# A minibinder for a pentapeptide repeat protein

The target is a pentapeptide repeat-containing protein from Alphaproteobacteria.

Target sequence: MTTNEMDRILQQHGEWLHSGNGGARAILIDADLRGLDLRAADLRNADLRGANLSDTDLSSANLSGANLSQANLYGSNLESALLTEADLSEADLRRANLSGTDLSHVEAWRANLKGSRVDPADLHTLLGCEMP

Starting minibinder: MIKKSYSGDGVRVELDEDNILTVTVKPEGKEEVTLSFYFPNGLDDISLILDIISDVSAEIGKDRKMYDSLRRFLAKVLGLKPPR

Predicted structure:
Amino acid sequence: MTTNEMDRILQQHGEWLHSGNGGARAILIDADLRGLDLRAADLRNADLRGANLSDTDLSSANLSGANLSQANLYGSNLESALLTEADLSEADLRRANLSGTDLSHVEAWRANLKGSRVDPADLHTLLGCEMP
Amino acid sequence: MIKKSYSGDGVRVELDEDNILTVTVKPEGKEEVTLSFYFPNGLDDISLILDIISDVSAEIGKDRKMYDSLRRFLAKVLGLKPPR
Repeated sequence: MTTNEMDRILQQHGEWLHSGNGGARAILIDADLRGLDLRAADLRNADLRGANLSDTDLSSANLSGANLSQANLYGSNLESALLTEADLSEADLRRANLSGTDLSHVEAWRANLKGSRVDPADLHTLLGCEMP
Repeated sequence: MIKKSYSGDGVRVELDEDNILTVTVKPEGKEEVTLSFYFPNGLDDISLILDIISDVSAEIGKDRKMYDSLRRFLAKVLGLKPPR
């Protein structure tokens, strides 16, 4: 996927988030997003199932409510990203940087987190010992 | 000597006096598997805890109940407390 194609998708998605009747939700199922600059991208409630985001810079992105199940996030930078209520089921998060992320109410069933960087406070969420 | 032990749903997690964590899982229709992990730098080794969850989840497969029990028993055995 090219940067211009992604920019158009993000513009349509932003309109969809604000009106619900305008724009179009980002549907990126199985999309190859490697090499794109997605820093601070607004991907709330986007459908990213099976997307290839390996080694992608997603720092400070808003992925709240996004469906990332089975996504490839190997080596990705998610530093300070918002992942509240995101679905990470079966995602490959090996070597991902999850420092400073908001993982509230995340689903992480069968996610592979080997070698990832996770803040100690987020460990409670990942183990089902949620903070009130 | 076993310091803490929790079991249920085909999962048993035990921690002994030498900081050896033993996880035993019996997936439906499969042989029982036991995995042992040593915590040389204390029970708050985040990297090792993430490795344990990932490795044992591979043995459990798609049994959601066993996975949920694994997470719960690990938190209890390792003394990981919610902030409240």

All structures and effects on binding described here are computed, not measured.

## The two contact helices

Carrying Leu50 to Ala, Ser54 to Asp, Tyr67 to Arg and Arg71 to Leu, the binder is predicted to fall far short of its parent, the starting design. In the parent, Leu50 rests against target Leu113 and Val118, while the other three residues hydrogen-bond to the target backbone. The variant has no reliable binding geometry, so no single loss can be blamed.

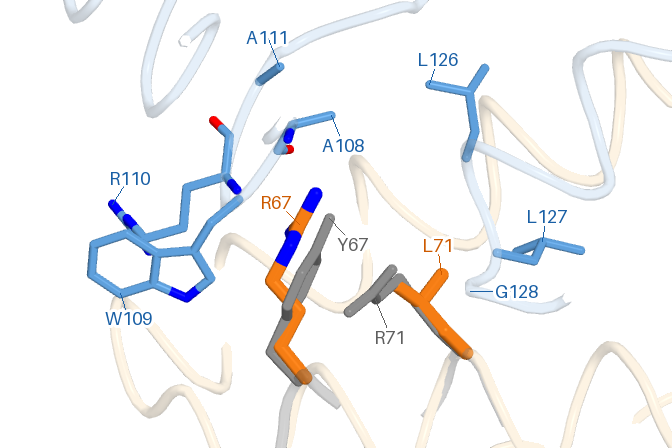
Arg71 to Leu and Tyr67 to Arg, overlaid on the parent's pose near target Trp109 and Leu127, with old side chains gray, new ones orange and target residues blue. Only one of the repeated predictions is pictured each time, with dashes for its possible hydrogen bonds; a bond that most other predictions lack is treated as absent in the text.

If Leu50 to Ile and Leu80 to Ile are applied, predicted binding stays about level. Ile50 keeps the same partners, and Ile80 reaches beyond target Leu123 to His124 and Leu127. Polar contacts lost at binder Ser54, Lys62 and Lys81 may offset the added packing. The parent is retained.

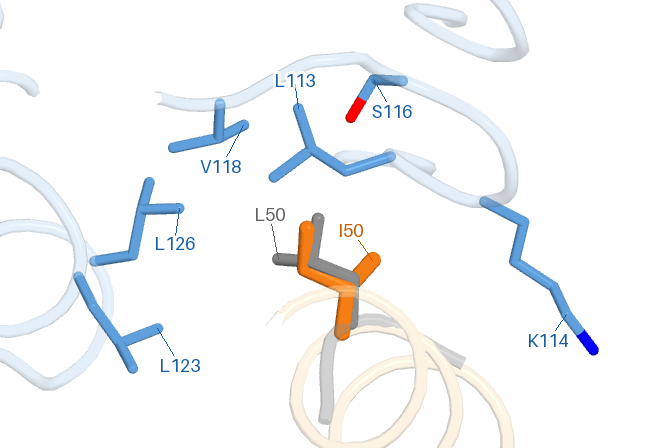
Leu50 to Ile beside target Leu113 and Val118.

Together, Ile53 to Tyr, Leu80 to Met and Pro83 to Lys are expected to tighten binding, and this variant becomes the parent. Tyr53 keeps the contact with target Leu127, adds Leu113 and hydrogen-bonds to the backbone of Ala108. Met80 spreads from target Leu123 across His124, Leu127 and Cys129. Where proline had no steady partner, Lys83 lies along target Gly128 to Glu130 and pairs backbones with Gly128. Any of the three could contribute.

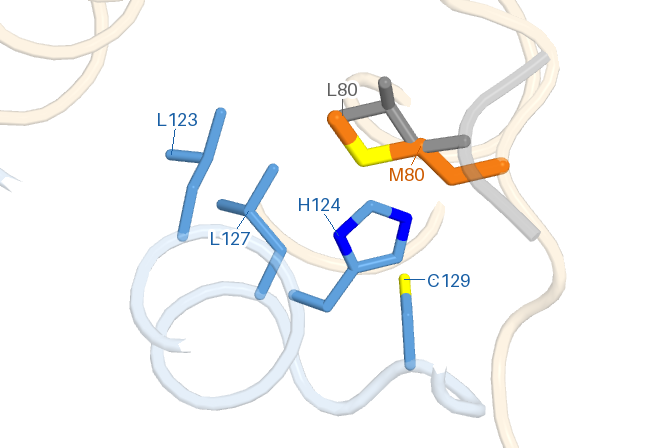
Leu80 to Met among target Leu123, His124, Leu127 and Cys129.

The variant with Ile60 to Leu and Arg71 to Lys shows poorer predicted binding. Position 60 has no lasting target contact in either form. Lys71 still touches target Leu127 but loses arginine's hydrogen bond to the Leu126 backbone, suggesting that positive charge alone cannot replace the reach of the guanidinium group.

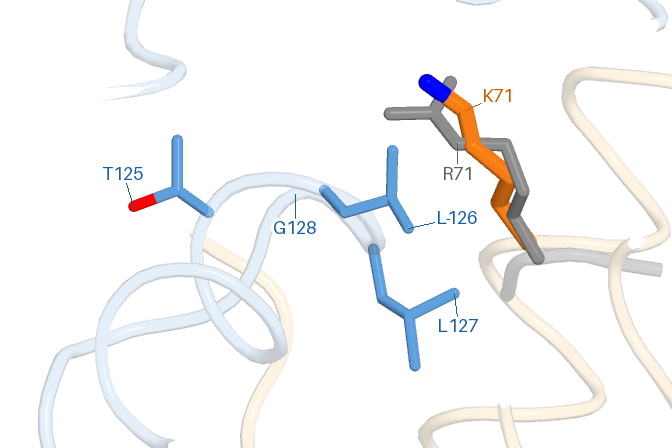
Arg71 to Lys beside target Leu126 and Leu127.

## The hydrophobic patch and its border

With Asp51 to Asn and Tyr53 to Glu, the binder is predicted to perform far below the parent and cannot be placed reliably on the target. Asn51 lacks the charge that paired with target Lys114. Glu53 replaces a ring lying against target Leu113 and Leu127 with a carboxylate, which is probably costly to bury.

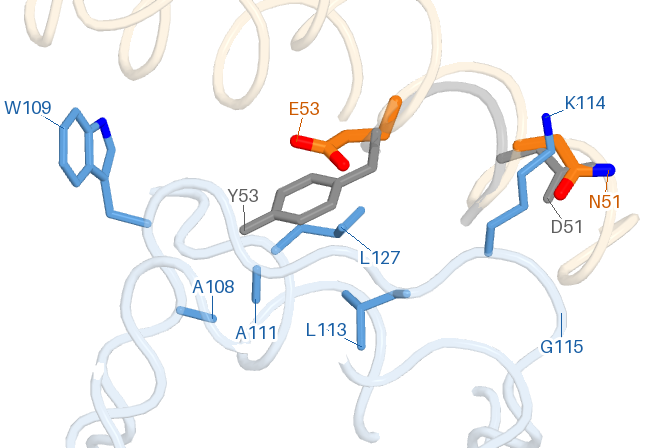
Tyr53 to Glu and Asp51 to Asn near target Ala108, Leu113 and Lys114.

If Ile49 to Met, Tyr53 to Phe and Arg64 to Tyr are introduced, computed binding drops sharply, leaving no well-defined complex. Phe53 lacks the hydroxyl that bonded to target Ala108, and Tyr64 cannot reproduce the salt bridge to target Glu107. Either loss might matter, as might reshaping residue 49 against target Leu123.

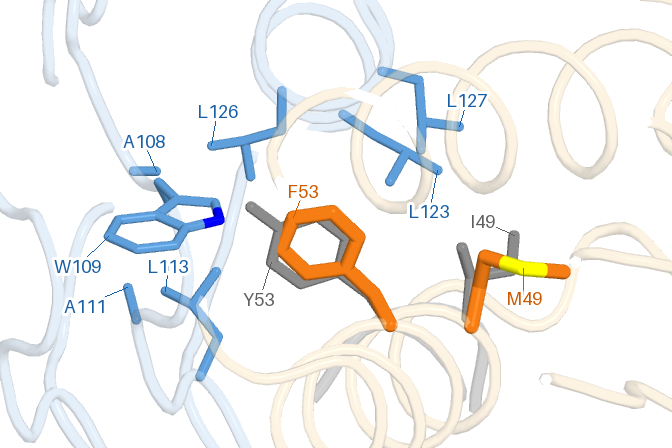
Tyr53 to Phe and Ile49 to Met near target Ala108, Leu123 and Leu127.

Met80 to Ser alone is expected to loosen binding greatly, and the binder's placement becomes uncertain. Methionine covers target Leu123, His124, Leu127 and Cys129, a surface that small, polar serine presumably cannot span.

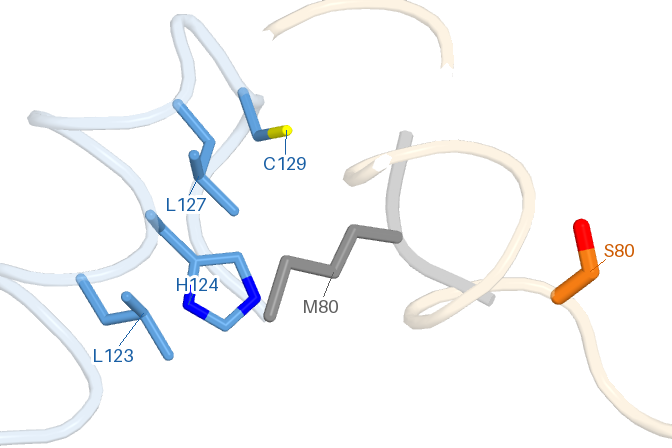
Met80 to Ser, overlaid on the parent's pose near target His124, Leu127 and Cys129.

The variant with Ile46 to Val, Leu48 to Ala, Ile49 to Thr and Phe73 to His shows better predicted binding and becomes the parent. Val46 keeps target Pro120 and Leu123 and adds Val118, while Thr49 stays on target Leu123. Positions 48 and 73 have no steady target partners. Binder Leu50 now reaches target Leu123, and binder Leu74 and Ala75 meet target Leu127, so smaller side chains may let the helices settle closer.

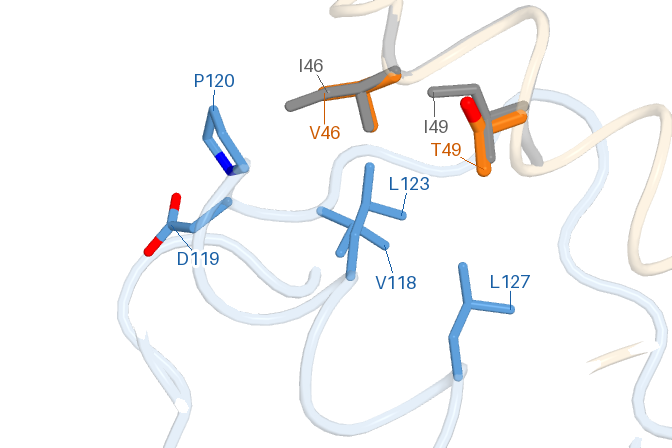
Ile46 to Val and Ile49 to Thr beside target Val118, Pro120 and Leu123.

## The second helix and the tail

Bearing Gly61 to Tyr, Arg64 to Ile, Tyr67 to Glu and Leu74 to Lys, the binder is predicted to trail the parent by a wide margin, with no dependable docking. In the parent, the Gly61 backbone bonds to target Arg110, Arg64 and Tyr67 lean on target Trp109, and Leu74 meets target Leu127. Removing the salt bridge to target Glu107 and introducing charges at packing positions are both plausible causes.

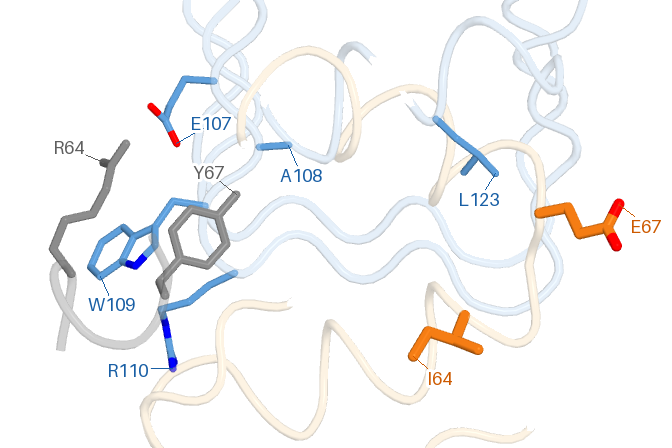
Tyr67 to Glu and Arg64 to Ile, overlaid on the parent's pose near target Glu107 and Trp109.

If Asp51 to Gln and Lys83 to Pro are applied, predicted binding falls steeply. Gln51 touches target Lys114 but forms no salt bridge. Pro83, which has no backbone NH, still touches target Gly128 but loses the hydrogen bond to it, along with the packing on Cys129 and Glu130. The two effects cannot be separated here.

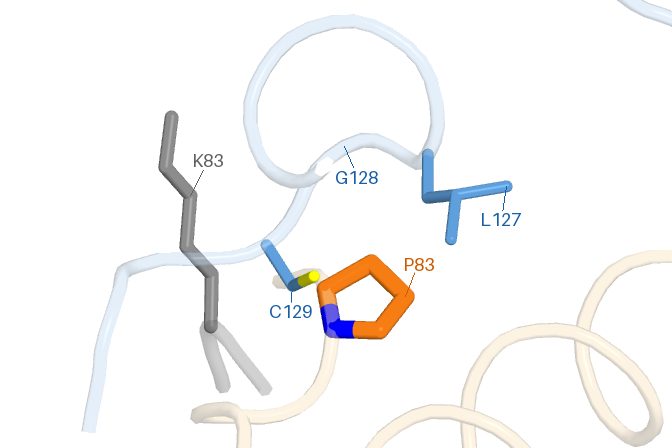
Lys83 to Pro near target Gly128 and Cys129, with the parent overlaid on the variant's pose.

Ser54 to Trp, Arg71 to Trp, Leu74 to Met and Ala75 to Val are expected to leave binding much weaker, and no trustworthy complex emerges. The parent's Ser54 and Arg71 bond to the target backbone at Leu113 and Leu126, while its Leu74 and Ala75 adjoin target Leu127. The replacements may both disrupt those bonds and crowd the interface.

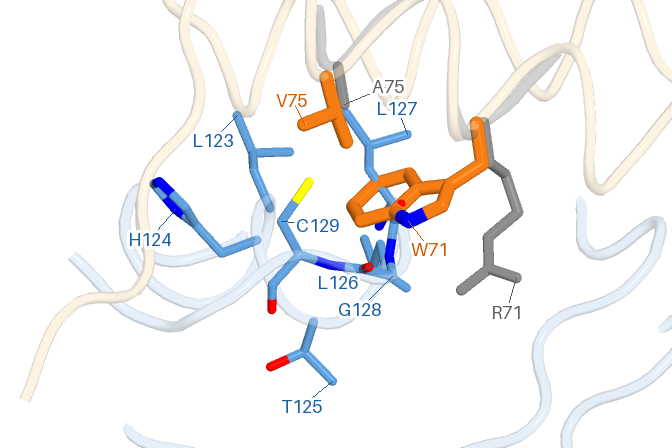
Arg71 to Trp and Ala75 to Val, overlaid on the parent's pose near target Leu126 and Leu127.

The variant with Leu21 to Ile and Arg84 to Asp shows stronger predicted binding and is carried forward. Neither position, one in a strand and one at the chain's end, steadily touches the target before or after. Binder Tyr53 gains contact with target Leu126, but the contacts offer no direct explanation.

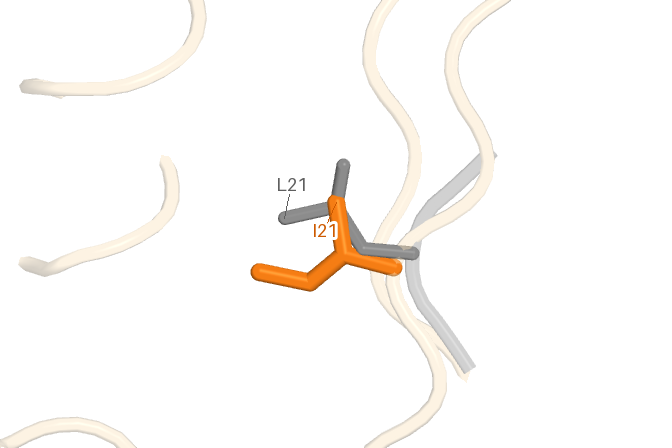
Leu21 to Ile, with no target residue close enough to draw.

## Around target Leu113, Leu123 and Leu127

Carrying Thr49 to Leu, Tyr53 to Arg, Met80 to Phe and Lys83 to Gln, the binder is predicted to underperform the parent severely, and its position is unresolved. Arg53 puts a charge where tyrosine lay against target Leu113, Leu126 and Leu127. Rigid Phe80 may also fit less well than flexible methionine, though all four mutations disturb contact positions.

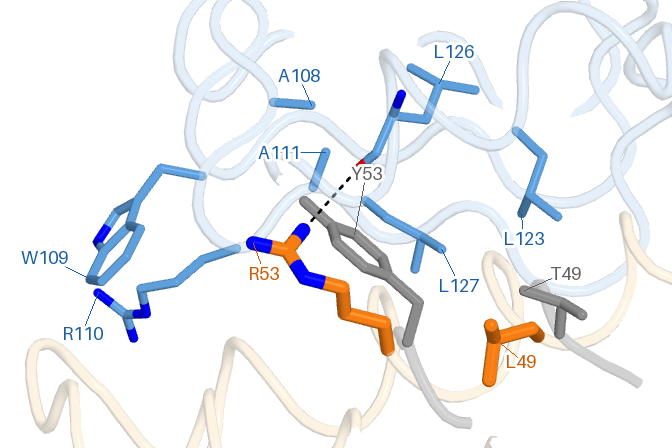
Tyr53 to Arg and Thr49 to Leu near target Ala108, Leu123 and Leu127.

If Tyr53 to Leu, Tyr67 to Arg, Arg71 to Phe and Lys83 to Glu are combined, modelled binding declines heavily, with no credible bound arrangement. Leu53 and Phe71 cannot supply side-chain hydrogen bonds to target Ala108 and Leu126, suggesting that hydrophobicity alone is insufficient. The changes facing target Trp109 and Glu130 may add to the cost.

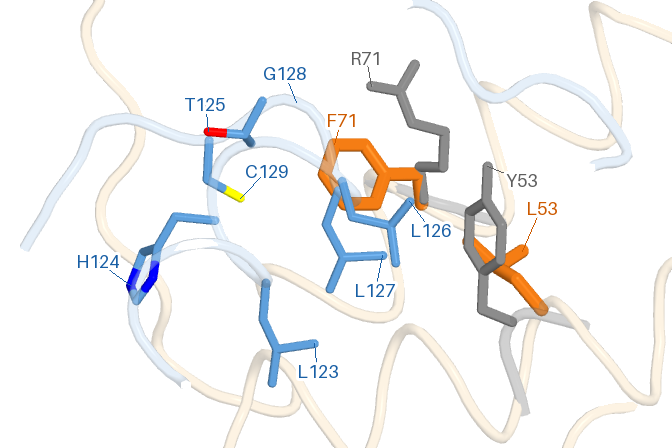
Arg71 to Phe and Tyr53 to Leu, overlaid on the parent's pose near target Leu126 and Leu127.

Leu50 to Ile, Lys62 to Ser, Arg64 to Lys and Arg71 to Met are expected to weaken binding greatly. Ile50 preserves its packing, as it did earlier, so the other mutations are likelier causes. Ser62 largely withdraws from target Trp109 and Arg110, Lys64 loses the salt bridge to target Glu107, and Met71 loses the bond to target Leu126.

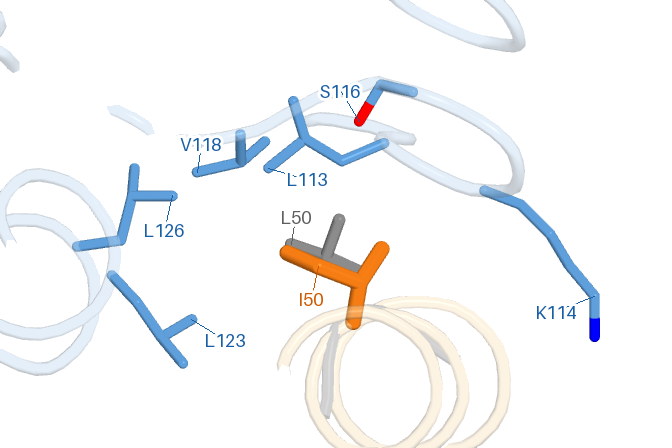
Leu50 to Ile among target Leu113, Val118 and Leu123.

The variant with Leu50 to Gly and Leu78 to Met shows far poorer predicted binding and no reliable geometry. Leu78 only grazes target Leu127, whereas Leu50 sits among target Leu113, Val118 and Leu123. Glycine removes that packing and tends to destabilize helices, making it the more probable cause.

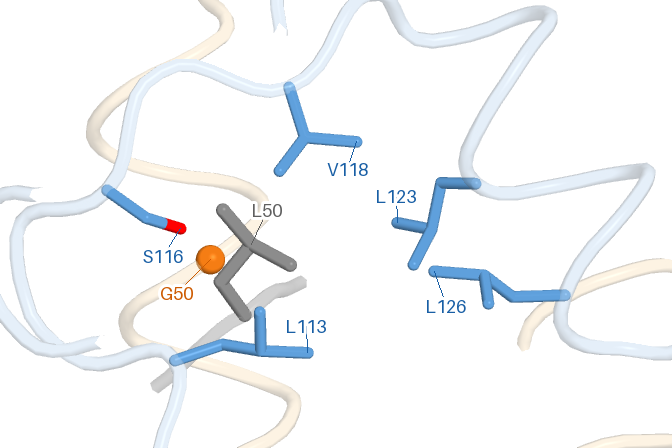
Leu50 to Gly facing target Leu113, Val118 and Leu123.

## The scaffold and the contact face

With Glu31 to Pro, the binder is predicted to roughly match the parent, which is retained. Neither residue at this loop position makes lasting contact with the target.

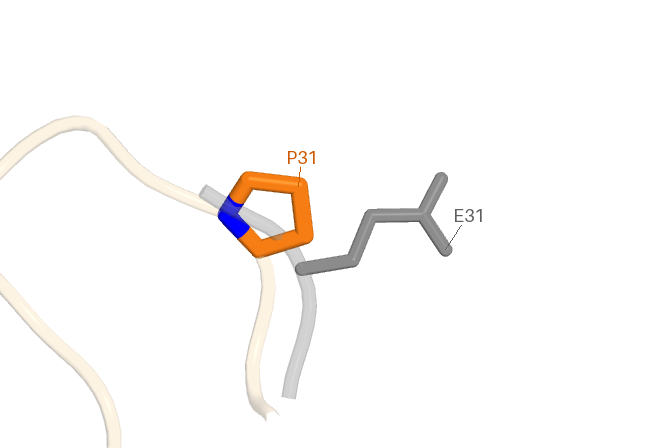
Glu31 to Pro, with no target residue near enough to draw.

If Leu70 to Phe is applied, predicted binding rises, and the variant becomes the parent. Neither side chain steadily touches the target, so contacts do not explain the gain. The larger ring might brace the second helix within the binder.

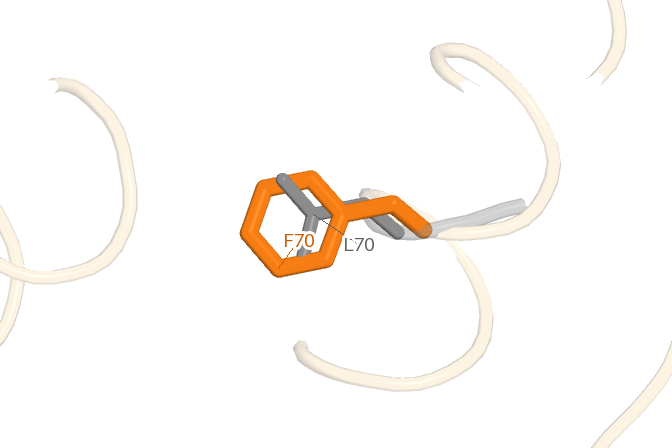
Leu70 to Phe, with no target residue within drawing range.

Leu50 to Arg, Arg64 to Leu and Ala75 to Val are expected to leave binding far looser. Arg50 gains a hydrogen bond to the backbone of target Ser116 but leaves Leu123, and Val75 shifts from target Leu127 to Cys129. Leu64 loses the salt bridge to target Glu107, and binder Asp51 loses its own to target Lys114. Binder Val46 also parts from target Val118 and Leu123. The new bond apparently cannot repay these losses.

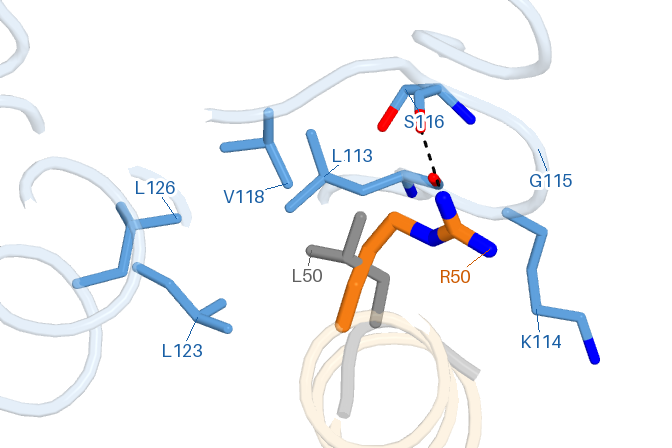
Leu50 to Arg near target Leu113, Ser116 and Val118.

## The whole interface

The best design is the Leu70 to Phe variant, predicted to bind far better than the start. It also inherits Ile21, Val46, Ala48, Thr49, Tyr53, His73, Met80, Lys83 and Asp84.

Final minibinder: MIKKSYSGDGVRVELDEDNIITVTVKPEGKEEVTLSFYFPNGLDDVSATLDIYSDVSAEIGKDRKMYDSFRRHLAKVLGMKPKD

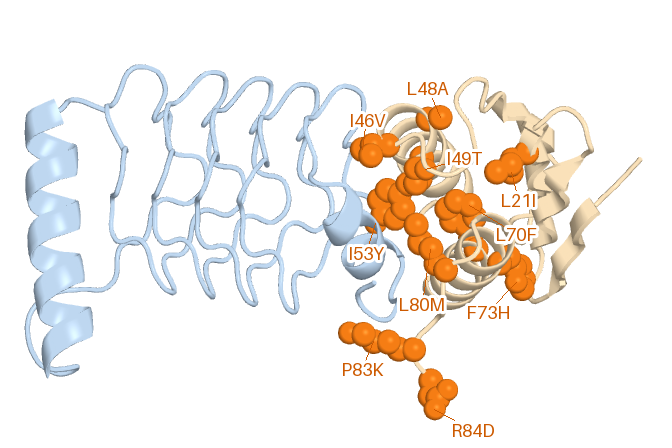
The final complex, with the target pale blue, the binder pale orange and side chains that differ from the start as orange spheres.

The predictions favor a binder that covers the target's nonpolar patch of Leu113, Val118, Leu123 and Leu127. On the binder, this means an aliphatic residue at 50, tyrosine at 53 for both packing and a hydrogen bond, and a long hydrophobic side chain at 80. Compact residues suit 46, 49 and 75.

Around the patch, they favor hydrogen bonds to the target backbone from binder Ser54, Arg71 and the main chain of Lys81 and Lys83. Charges are complementary: binder Asp51 and Asp55 pair with target Lys114, and binder Lys62 and Arg64 with target Glu90 and Glu107, while binder Tyr67 rests on target Trp109.

The clearest thing to avoid is a small polar residue at binder position 80. The predictions also disfavor charge at 50 or 53, a shortened side chain at 50, a neutral residue at 51, proline at 83 and replacement of Arg64 or Arg71, although these lessons come from combined mutations. Positions outside the contact face deserve attention too, since Phe70 improves predicted binding without any steady contact of its own.